# Fitting a Nanobody to a Greasy Ridge Ringed with Charge

The target was a DUF937 domain-containing protein from an unclassified Novosphingobium, and the sequence below may be only one domain of it. The binder was a nanobody, a single antibody domain that reaches its target mainly through three loops, CDR1 to CDR3. The site posed a mixed chemical problem. Small nonpolar side chains on the target's helices called for close packing, yet acidic and basic residues stood among them, and a short loop exposed backbone that could accept or donate hydrogen bonds. A good binder had to satisfy all three features at once.

Both the structures and the binding effects described here were computed, not measured, and only experiments could confirm them. Each mutant was compared with the parent, meaning the best predicted design so far, and replaced it only if it was predicted to bind better.

Target sequence: MDWLTTLRRSGGINALSRQLGASPADVSAAATALLPALLAGLRQAADTLGEGDAGVQSLVDVLAELGGGQLAADVMGPGPLDTAPGVLLLDRVLGPEVARRAVLVEAERSQGLALELGERVLPALAMLVGGYITARAGGSGAEGSGGLDELGGLRDTLTPDAGDSGADRI

Starting nanobody: QVQLQESGGGLVQAGGSLRLSCAGSGRITNNFMFAWFRQAPGKEREFVSSIFLSDDSTVYRDSVKGRFTIARDNAANAVYLQMNSLKPEDTAVYYCAAVDLSTREAYWGQGTQVTVSS

Modelled complex:
Amino acid sequence: MDWLTTLRRSGGINALSRQLGASPADVSAAATALLPALLAGLRQAADTLGEGDAGVQSLVDVLAELGGGQLAADVMGPGPLDTAPGVLLLDRVLGPEVARRAVLVEAERSQGLALELGERVLPALAMLVGGYITARAGGSGAEGSGGLDELGGLRDTLTPDAGDSGADRI
Amino acid sequence: QVQLQESGGGLVQAGGSLRLSCAGSGRITNNFMFAWFRQAPGKEREFVSSIFLSDDSTVYRDSVKGRFTIARDNAANAVYLQMNSLKPEDTAVYYCAAVDLSTREAYWGQGTQVTVSS
Repeated sequence: MDWLTTLRRSGGINALSRQLGASPADVSAAATALLPALLAGLRQAADTLGEGDAGVQSLVDVLAELGGGQLAADVMGPGPLDTAPGVLLLDRVLGPEVARRAVLVEAERSQGLALELGERVLPALAMLVGGYITARAGGSGAEGSGGLDELGGLRDTLTPDAGDSGADRI
Repeated sequence: QVQLQESGGGLVQAGGSLRLSCAGSGRITNNFMFAWFRQAPGKEREFVSSIFLSDDSTVYRDSVKGRFTIARDNAANAVYLQMNSLKPEDTAVYYCAAVDLSTREAYWGQGTQVTVSS
């Protein structure tokens, strides 16, 4: 699944635009620039927490402790948005402040994303993505906390969408 | 394993200039980014400027653009921050940091005080 398309279709880009006072085009460009690093950080955090589905479940547990689905609901809501949970999520997923800053600086260097815009977008984007991951993990079986099939689906959402099957690229 | 040592801080009048240096030792590769941060009393530490060792490209916080310049020193593992047109609000402890972009490991210097008097 292409995360940017998912965020756009769900109204996530418009919600971020409203919460941050930035145009939808600027937010979409910021999300394009920042999603790869965010998703890579989430994958790495899951891998550090455990092997395969156990690692993904542990990541979901961390996200649930930070607010779970409420993270995304807060972004989608009327505001004002408190991004403190997003900063905590980034600390767990991307590492200490200077490492998180490196992601923003790299986005400005490589894609021209204004540093101050990236600083505002990244925590809110993390809340939206983390909330969607948590909601997906719990959505089809509340008492199950996601079965093995649901965990496999979550691992797929953490893999960057190449736009088509990898067979065409190899 | 990487160690960083700042120098060049001091007291200067508003409108003046200072040059900070950061000397690194240990295993530093072209995958590193060097950065300057600063922390004023009672404030959170904030990003100031960075340079990527792979291509010498630079990034600046908007409030220092045009006044501050980061560059490599002629020494391979050193960077400097040239600070011109200094203002009292630039008063802070300035920290050098280095990040291995491949591992995201970060290293900090001890800090150097910059004081800008009005």

Nanobody residues are numbered sequentially along the chain. In the starting model, the nanobody's F37, A97, V99, A106 and W108 gathered around the target's V98. M33 packed against A102 and V105, while F52 and V59 covered V105 and its neighbors. D55 formed a salt bridge with R109, but D62 lay near E116, which carries the same negative charge.

## A97F

Consider A97F, a CDR3 mutation. In the parent, the small A97 packed against the target's V98. Relative to the parent, the predicted affinity of the mutant was lowered by a wide margin. The model no longer settled on a trustworthy pose, so the contacts of F97 could not be read. A likely reason is size: a phenylalanine ring needs far more room than a methyl group.

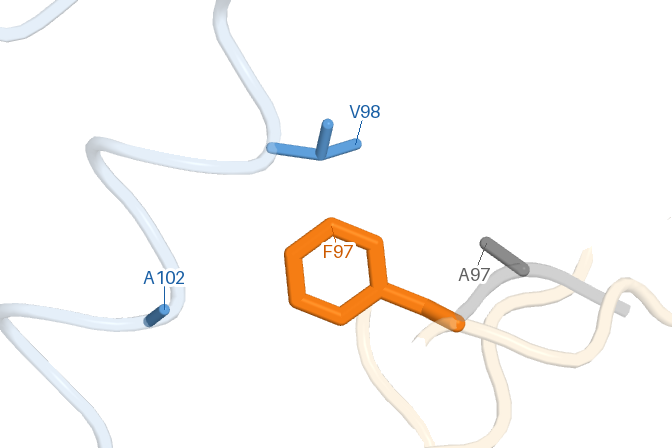
The A97F mutation, with the old side chain in gray, the new one in orange, and the target's V98 and A102 in blue. Each close-up shows one of several predicted models, with close polar atoms joined by dashes; the discussion ignores those that don't recur across predictions.

## F52Y with A106Y

This mutant joined F52Y in CDR2 to A106Y in CDR3. F52 had packed on the target's V105, E106 and R109, and A106 on V98. The pair was predicted to be strongly unfavorable for binding. Neither tyrosine could be placed with confidence. The large ring introduced at 106 may have been hard to accommodate, but the two mutations were not tested apart.

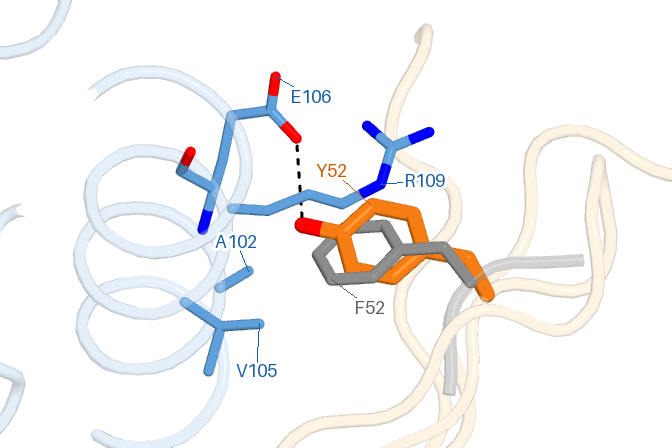
The F52Y mutation, shown with the target's A102, V105, E106 and R109.

## S50D with F52A

Here two CDR2 positions changed together. S50 had made only slight contact with the target's V105, whereas F52 packed on V105, E106 and R109. Predicted binding by the S50D, F52A mutant trailed that of the parent by a large margin. The model gave no dependable placement for either new residue. Aspartate is larger than serine and charged, which may have suited the space beside V105 poorly, though the share owed to F52A is unknown.

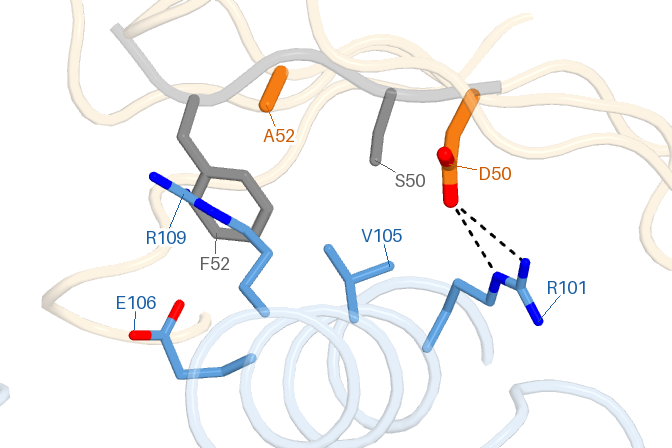
The S50D and F52A mutations, shown with the target's R101, V105, E106 and R109.

## F52I with S54R and V59A

Consider F52I, S54R and V59A, three CDR2 mutations made together. F52 packed on the target's V105, E106 and R109; S54 only grazed R109; V59 packed on V105 and E108. Relative to the parent, the predicted affinity was raised by a wide margin, and this mutant became the new parent.

I52 kept only light contact with V105 and R109, R54 had no lasting contact, and A59 still packed on V105. Elsewhere, M33 gained packing on R101, F37 gained packing on E97, and the nanobody's R61 formed a salt bridge with E116. F47 lost its packing on V105, and A106 lost its packing on V98. The new pairing of opposite charges may have helped, but the gain cannot be assigned to any one mutation.

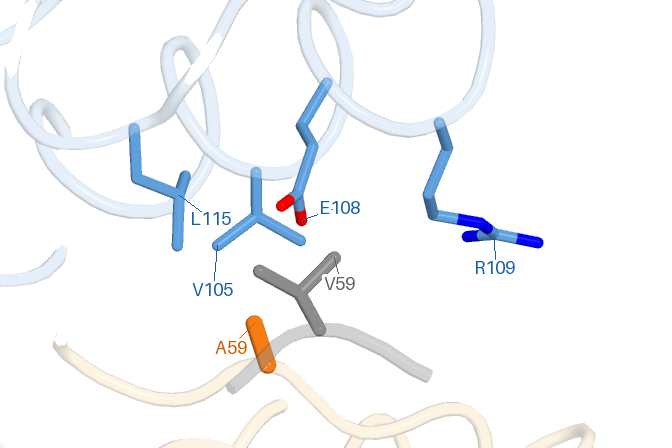
The V59A mutation, shown with the target's V105, E108, R109 and L115.

## R104Q

The CDR3 mutation R104Q replaced an arginine that lightly touched the target's V93, L94, P96 and A99. It was predicted to be unfavorable for binding, by a clear but not extreme margin. Q104 kept light contact with L94 and A99 but not with V93 or P96. Glutamine is shorter than arginine and uncharged, so its reduced reach probably contributed.

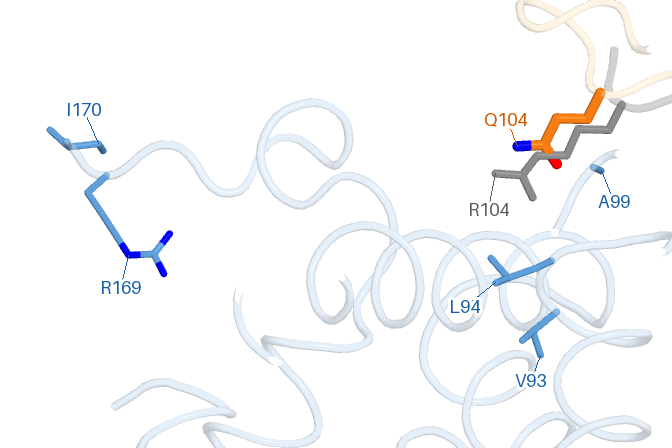
The R104Q mutation, shown with the target's V93, L94, A99, R169 and I170.

## S50R with R104H

This mutant combined S50R in CDR2 with R104H in CDR3. S50 lay lightly against the target's V105, and R104 lightly touched V93, L94, P96 and A99. Its predicted binding trailed that of the parent by a large margin. No reliable pose emerged for either residue. Arginine is much bulkier than serine, and histidine is shorter than arginine; either change could have done the damage.

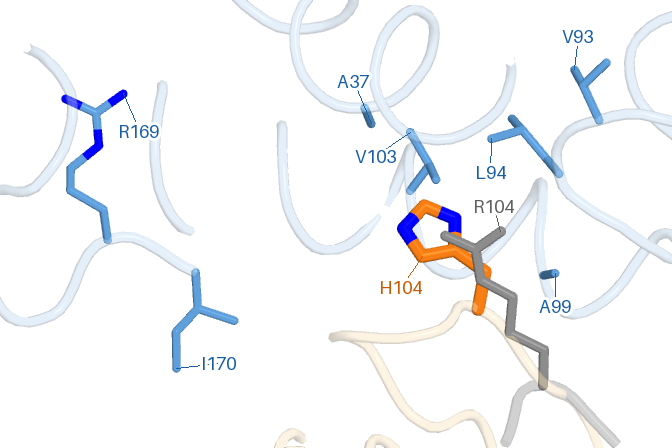
The R104H mutation, shown with the target's A37, V93, L94, A99, V103, R169 and I170.

## I52T with L101I

Consider I52T in CDR2 together with L101I in CDR3. I52 had light contact with the target's V105 and R109, and L101 with A102 and I170. Relative to the parent, the predicted affinity was raised, and the mutant was carried forward as the new parent.

T52 had no stable target contact, I101 kept only its light touch on A102, and the salt bridge between the nanobody's D55 and the target's R109 disappeared. These contacts do not explain the gain, and the two mutations were not separated.

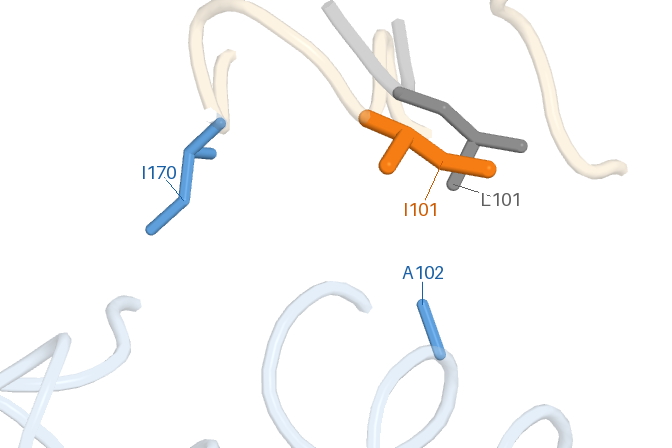
The L101I mutation, shown with the target's A102 and I170.

## D55G with I101W and A106L

This mutant changed D55G in CDR2, and I101W and A106L in CDR3. In the parent, D55 lightly touched the target's R109, I101 lightly touched A102, and A106 packed on P96. The combination was predicted to be strongly unfavorable for binding. The model offered no firm position for the new side chains. Crowding by tryptophan is one possibility, but three simultaneous mutations leave the cause open.

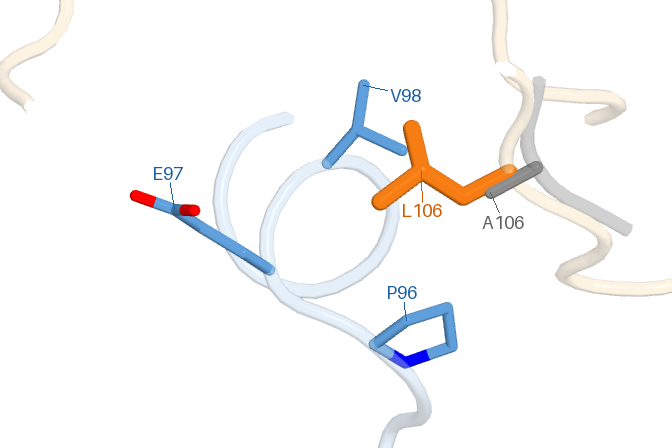
The A106L mutation, with the mutant laid onto the parent's pose beside the target's P96, E97 and V98.

## S50T with A97M

S50T in CDR2 was paired with A97M in CDR3. S50 lightly touched the target's V105, and A97 packed on V98. Predicted binding by this mutant trailed that of the parent by a large margin. Again, no trustworthy pose was found. Both replacements were larger than the residues they displaced, so a tight fit at one or both positions could account for the result.

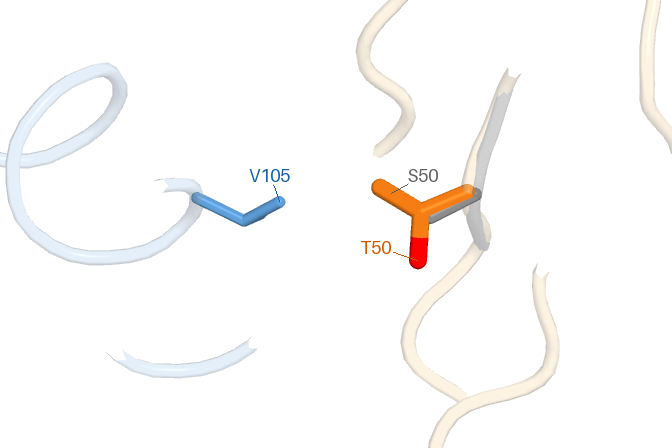
The S50T mutation, with the mutant laid onto the parent's pose beside the target's V105.

## A106Q

Consider the single CDR3 mutation A106Q. A106 packed on the target's P96. Relative to the parent, the predicted affinity was raised, and A106Q joined the parent.

Q106 packed on P96 and V98, and its side chain hydrogen-bonded to the backbone of E97 and V98. The nanobody's R104 also gained a hydrogen bond to the backbone of L94, and W108 gained packing on V98, while F37 lost its packing there. The likely advantage is polarity: glutamine's side chain can form hydrogen bonds that alanine's cannot.

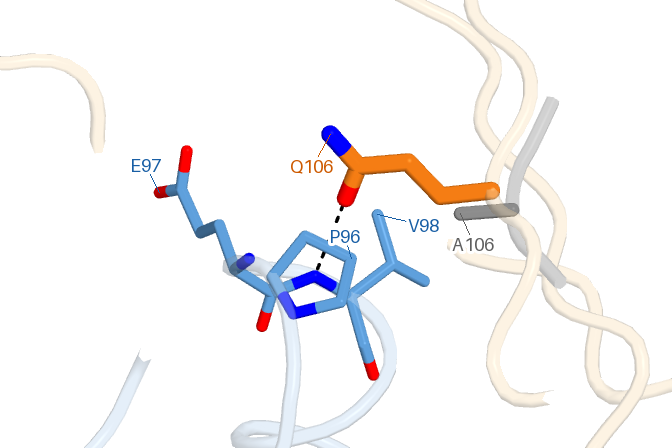
The A106Q mutation, shown with the target's P96, E97 and V98.

## A97W with A98Y and Q106D

Three CDR3 mutations came together: A97W, A98Y and Q106D. A97 packed on the target's V98, and A98 touched it lightly. Q106 packed on P96 and V98 and hydrogen-bonded to the backbone of E97 and V98. The set was predicted to be strongly unfavorable for binding. The pose was too uncertain to interpret. Two large aromatic side chains in place of alanines probably strained the fit, although Q106D may have contributed too.

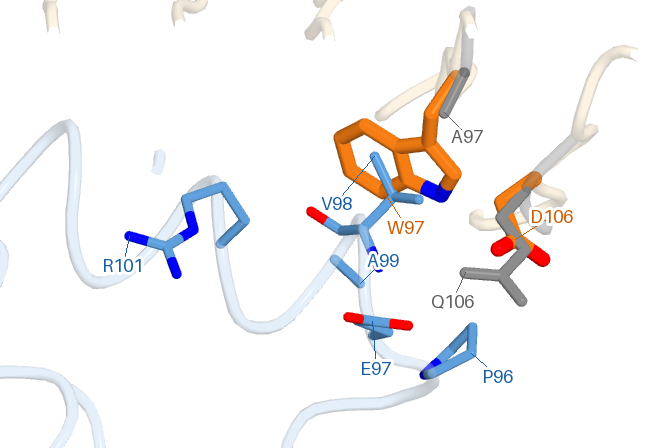
The A97W and Q106D mutations, with the mutant laid onto the parent's pose beside the target's P96, E97, V98, A99 and R101.

## S50L

S50L tested CDR2 position 50 alone, where serine made slight contact with the target's V105. Predicted binding by the mutant trailed that of the parent by a large margin. L50 had no dependable pose. Leucine is nonpolar, as is V105, so a polarity mismatch is an unlikely cause; its greater size is a better guess.

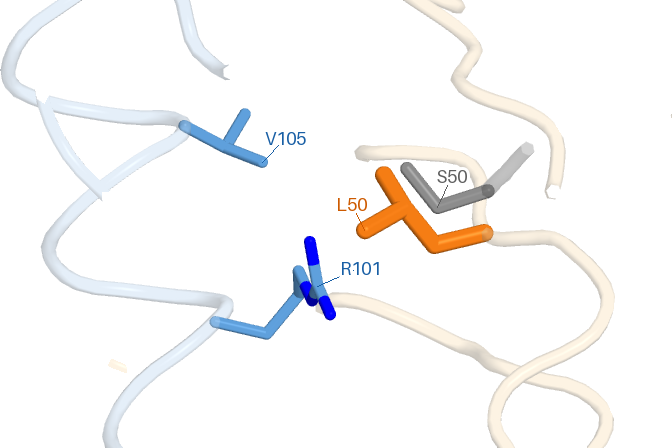
The S50L mutation, shown with the target's R101 and V105.

## M33R with R104G

Consider M33R in CDR1 combined with R104G in CDR3. M33 packed on the target's R101, A102 and V105. R104 hydrogen-bonded to Q44 and to the backbone of V93 and L94, and packed on L94 and A99. Relative to the parent, the predicted affinity was lowered by a wide margin. No pose could be trusted. Glycine has no side chain with which to replace arginine's contacts, but M33R also put a positive charge near R101, and the two effects were not separated.

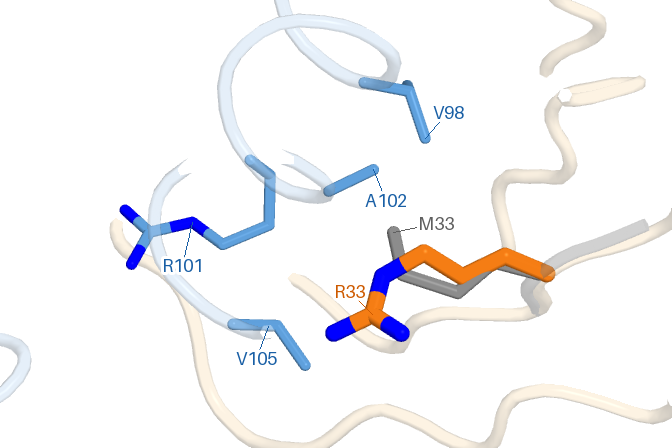
The M33R mutation, with the mutant laid onto the parent's pose beside the target's V98, R101, A102 and V105.

## I101W with R104F

Two CDR3 mutations, I101W and R104F, were made together. I101 lightly touched the target's A102, while R104 held its hydrogen bonds to Q44, V93 and L94 and packed on L94 and A99. The pair was predicted to be strongly unfavorable for binding. Neither aromatic residue was placed reliably. Phenylalanine's side chain cannot replace arginine's hydrogen bonds, a plausible cause, though I101W may also have interfered.

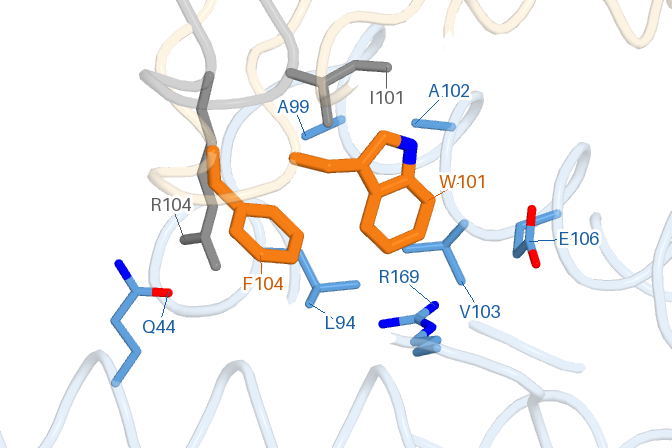
The I101W and R104F mutations, shown with the target's Q44, L94, A99, A102, V103, E106 and R169.

## I101A

I101A changed the same CDR3 position alone, where isoleucine lightly touched the target's A102. Predicted binding by the mutant resembled that of the parent, so the parent kept I101. A101 packed on I170 instead. Elsewhere, D62 lost its packing on E116 and its backbone hydrogen bond to that residue, and R104 lost its hydrogen bond to the backbone of L94. The gain and losses may have roughly offset one another.

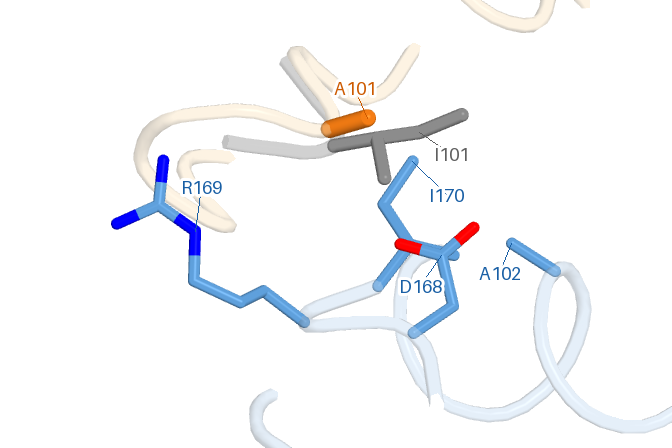
The I101A mutation, shown with the target's A102, D168, R169 and I170.

## A59L

Consider A59L in CDR2, where alanine packed on the target's V105. Relative to the parent, the predicted affinity was lowered by a wide margin, and the parent was retained. L59 had no confidently modeled contacts. The likely problem was the extra bulk of leucine.

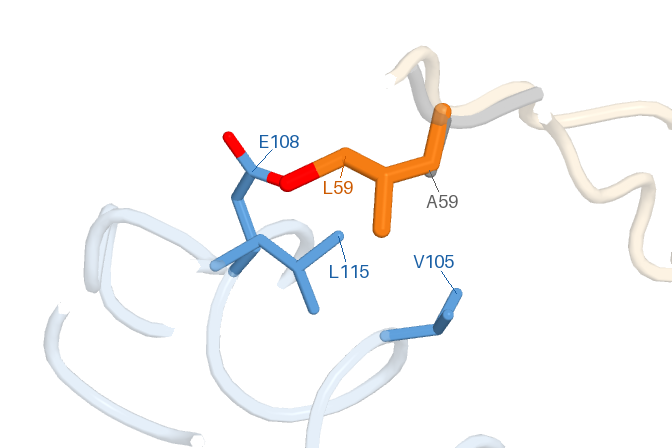
The A59L mutation, shown with the target's V105, E108 and L115.

## The best predicted design

The strongest predicted binder was the A106Q mutant. It differed from the starting nanobody by F52T, S54R, V59A, L101I and A106Q, and its predicted affinity was far higher.

Final nanobody: QVQLQESGGGLVQAGGSLRLSCAGSGRITNNFMFAWFRQAPGKEREFVSSITLRDDSTAYRDSVKGRFTIARDNAANAVYLQMNSLKPEDTAVYYCAAVDISTREQYWGQGTQVTVSS

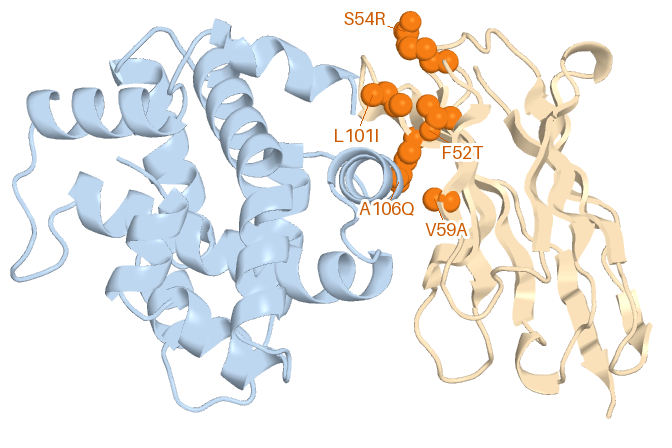
The whole final complex, with the target in pale blue, the nanobody in pale orange, and the side chains that differ from the start as orange spheres.

## What this target wants from a binder

The predictions favor small side chains where the nanobody meets the target's V98 and V105. Alanine suited position 97, and every larger replacement there fared far worse, though only A97F was tested alone. Alanine also suited position 59, where leucine failed by itself. Serine should stay at 50: leucine failed alone, and aspartate, arginine and threonine failed in combinations.

At 104, the predictions favor arginine, which hydrogen-bonded to Q44 and to the backbone of V93 and L94. Glutamine alone weakened predicted binding, and histidine, glycine and phenylalanine appeared only in failed combinations. At 106, they favor glutamine, whose side chain reached the backbone of E97 and V98. Tyrosine, leucine and aspartate there are doubtful, but none was tested alone.

M33, F37, F47, V99 and W108 supplied nonpolar packing in the final model, and R45 formed a salt bridge with E97. Of these, only M33 was varied, and only alongside R104G. Position 101 tolerated alanine, while tryptophan remains suspect. Position 52 needed no firm contact, since threonine served without one. Above all, the predictions advise against adding bulk at 50, 59 or 97, or giving up the arginine at 104.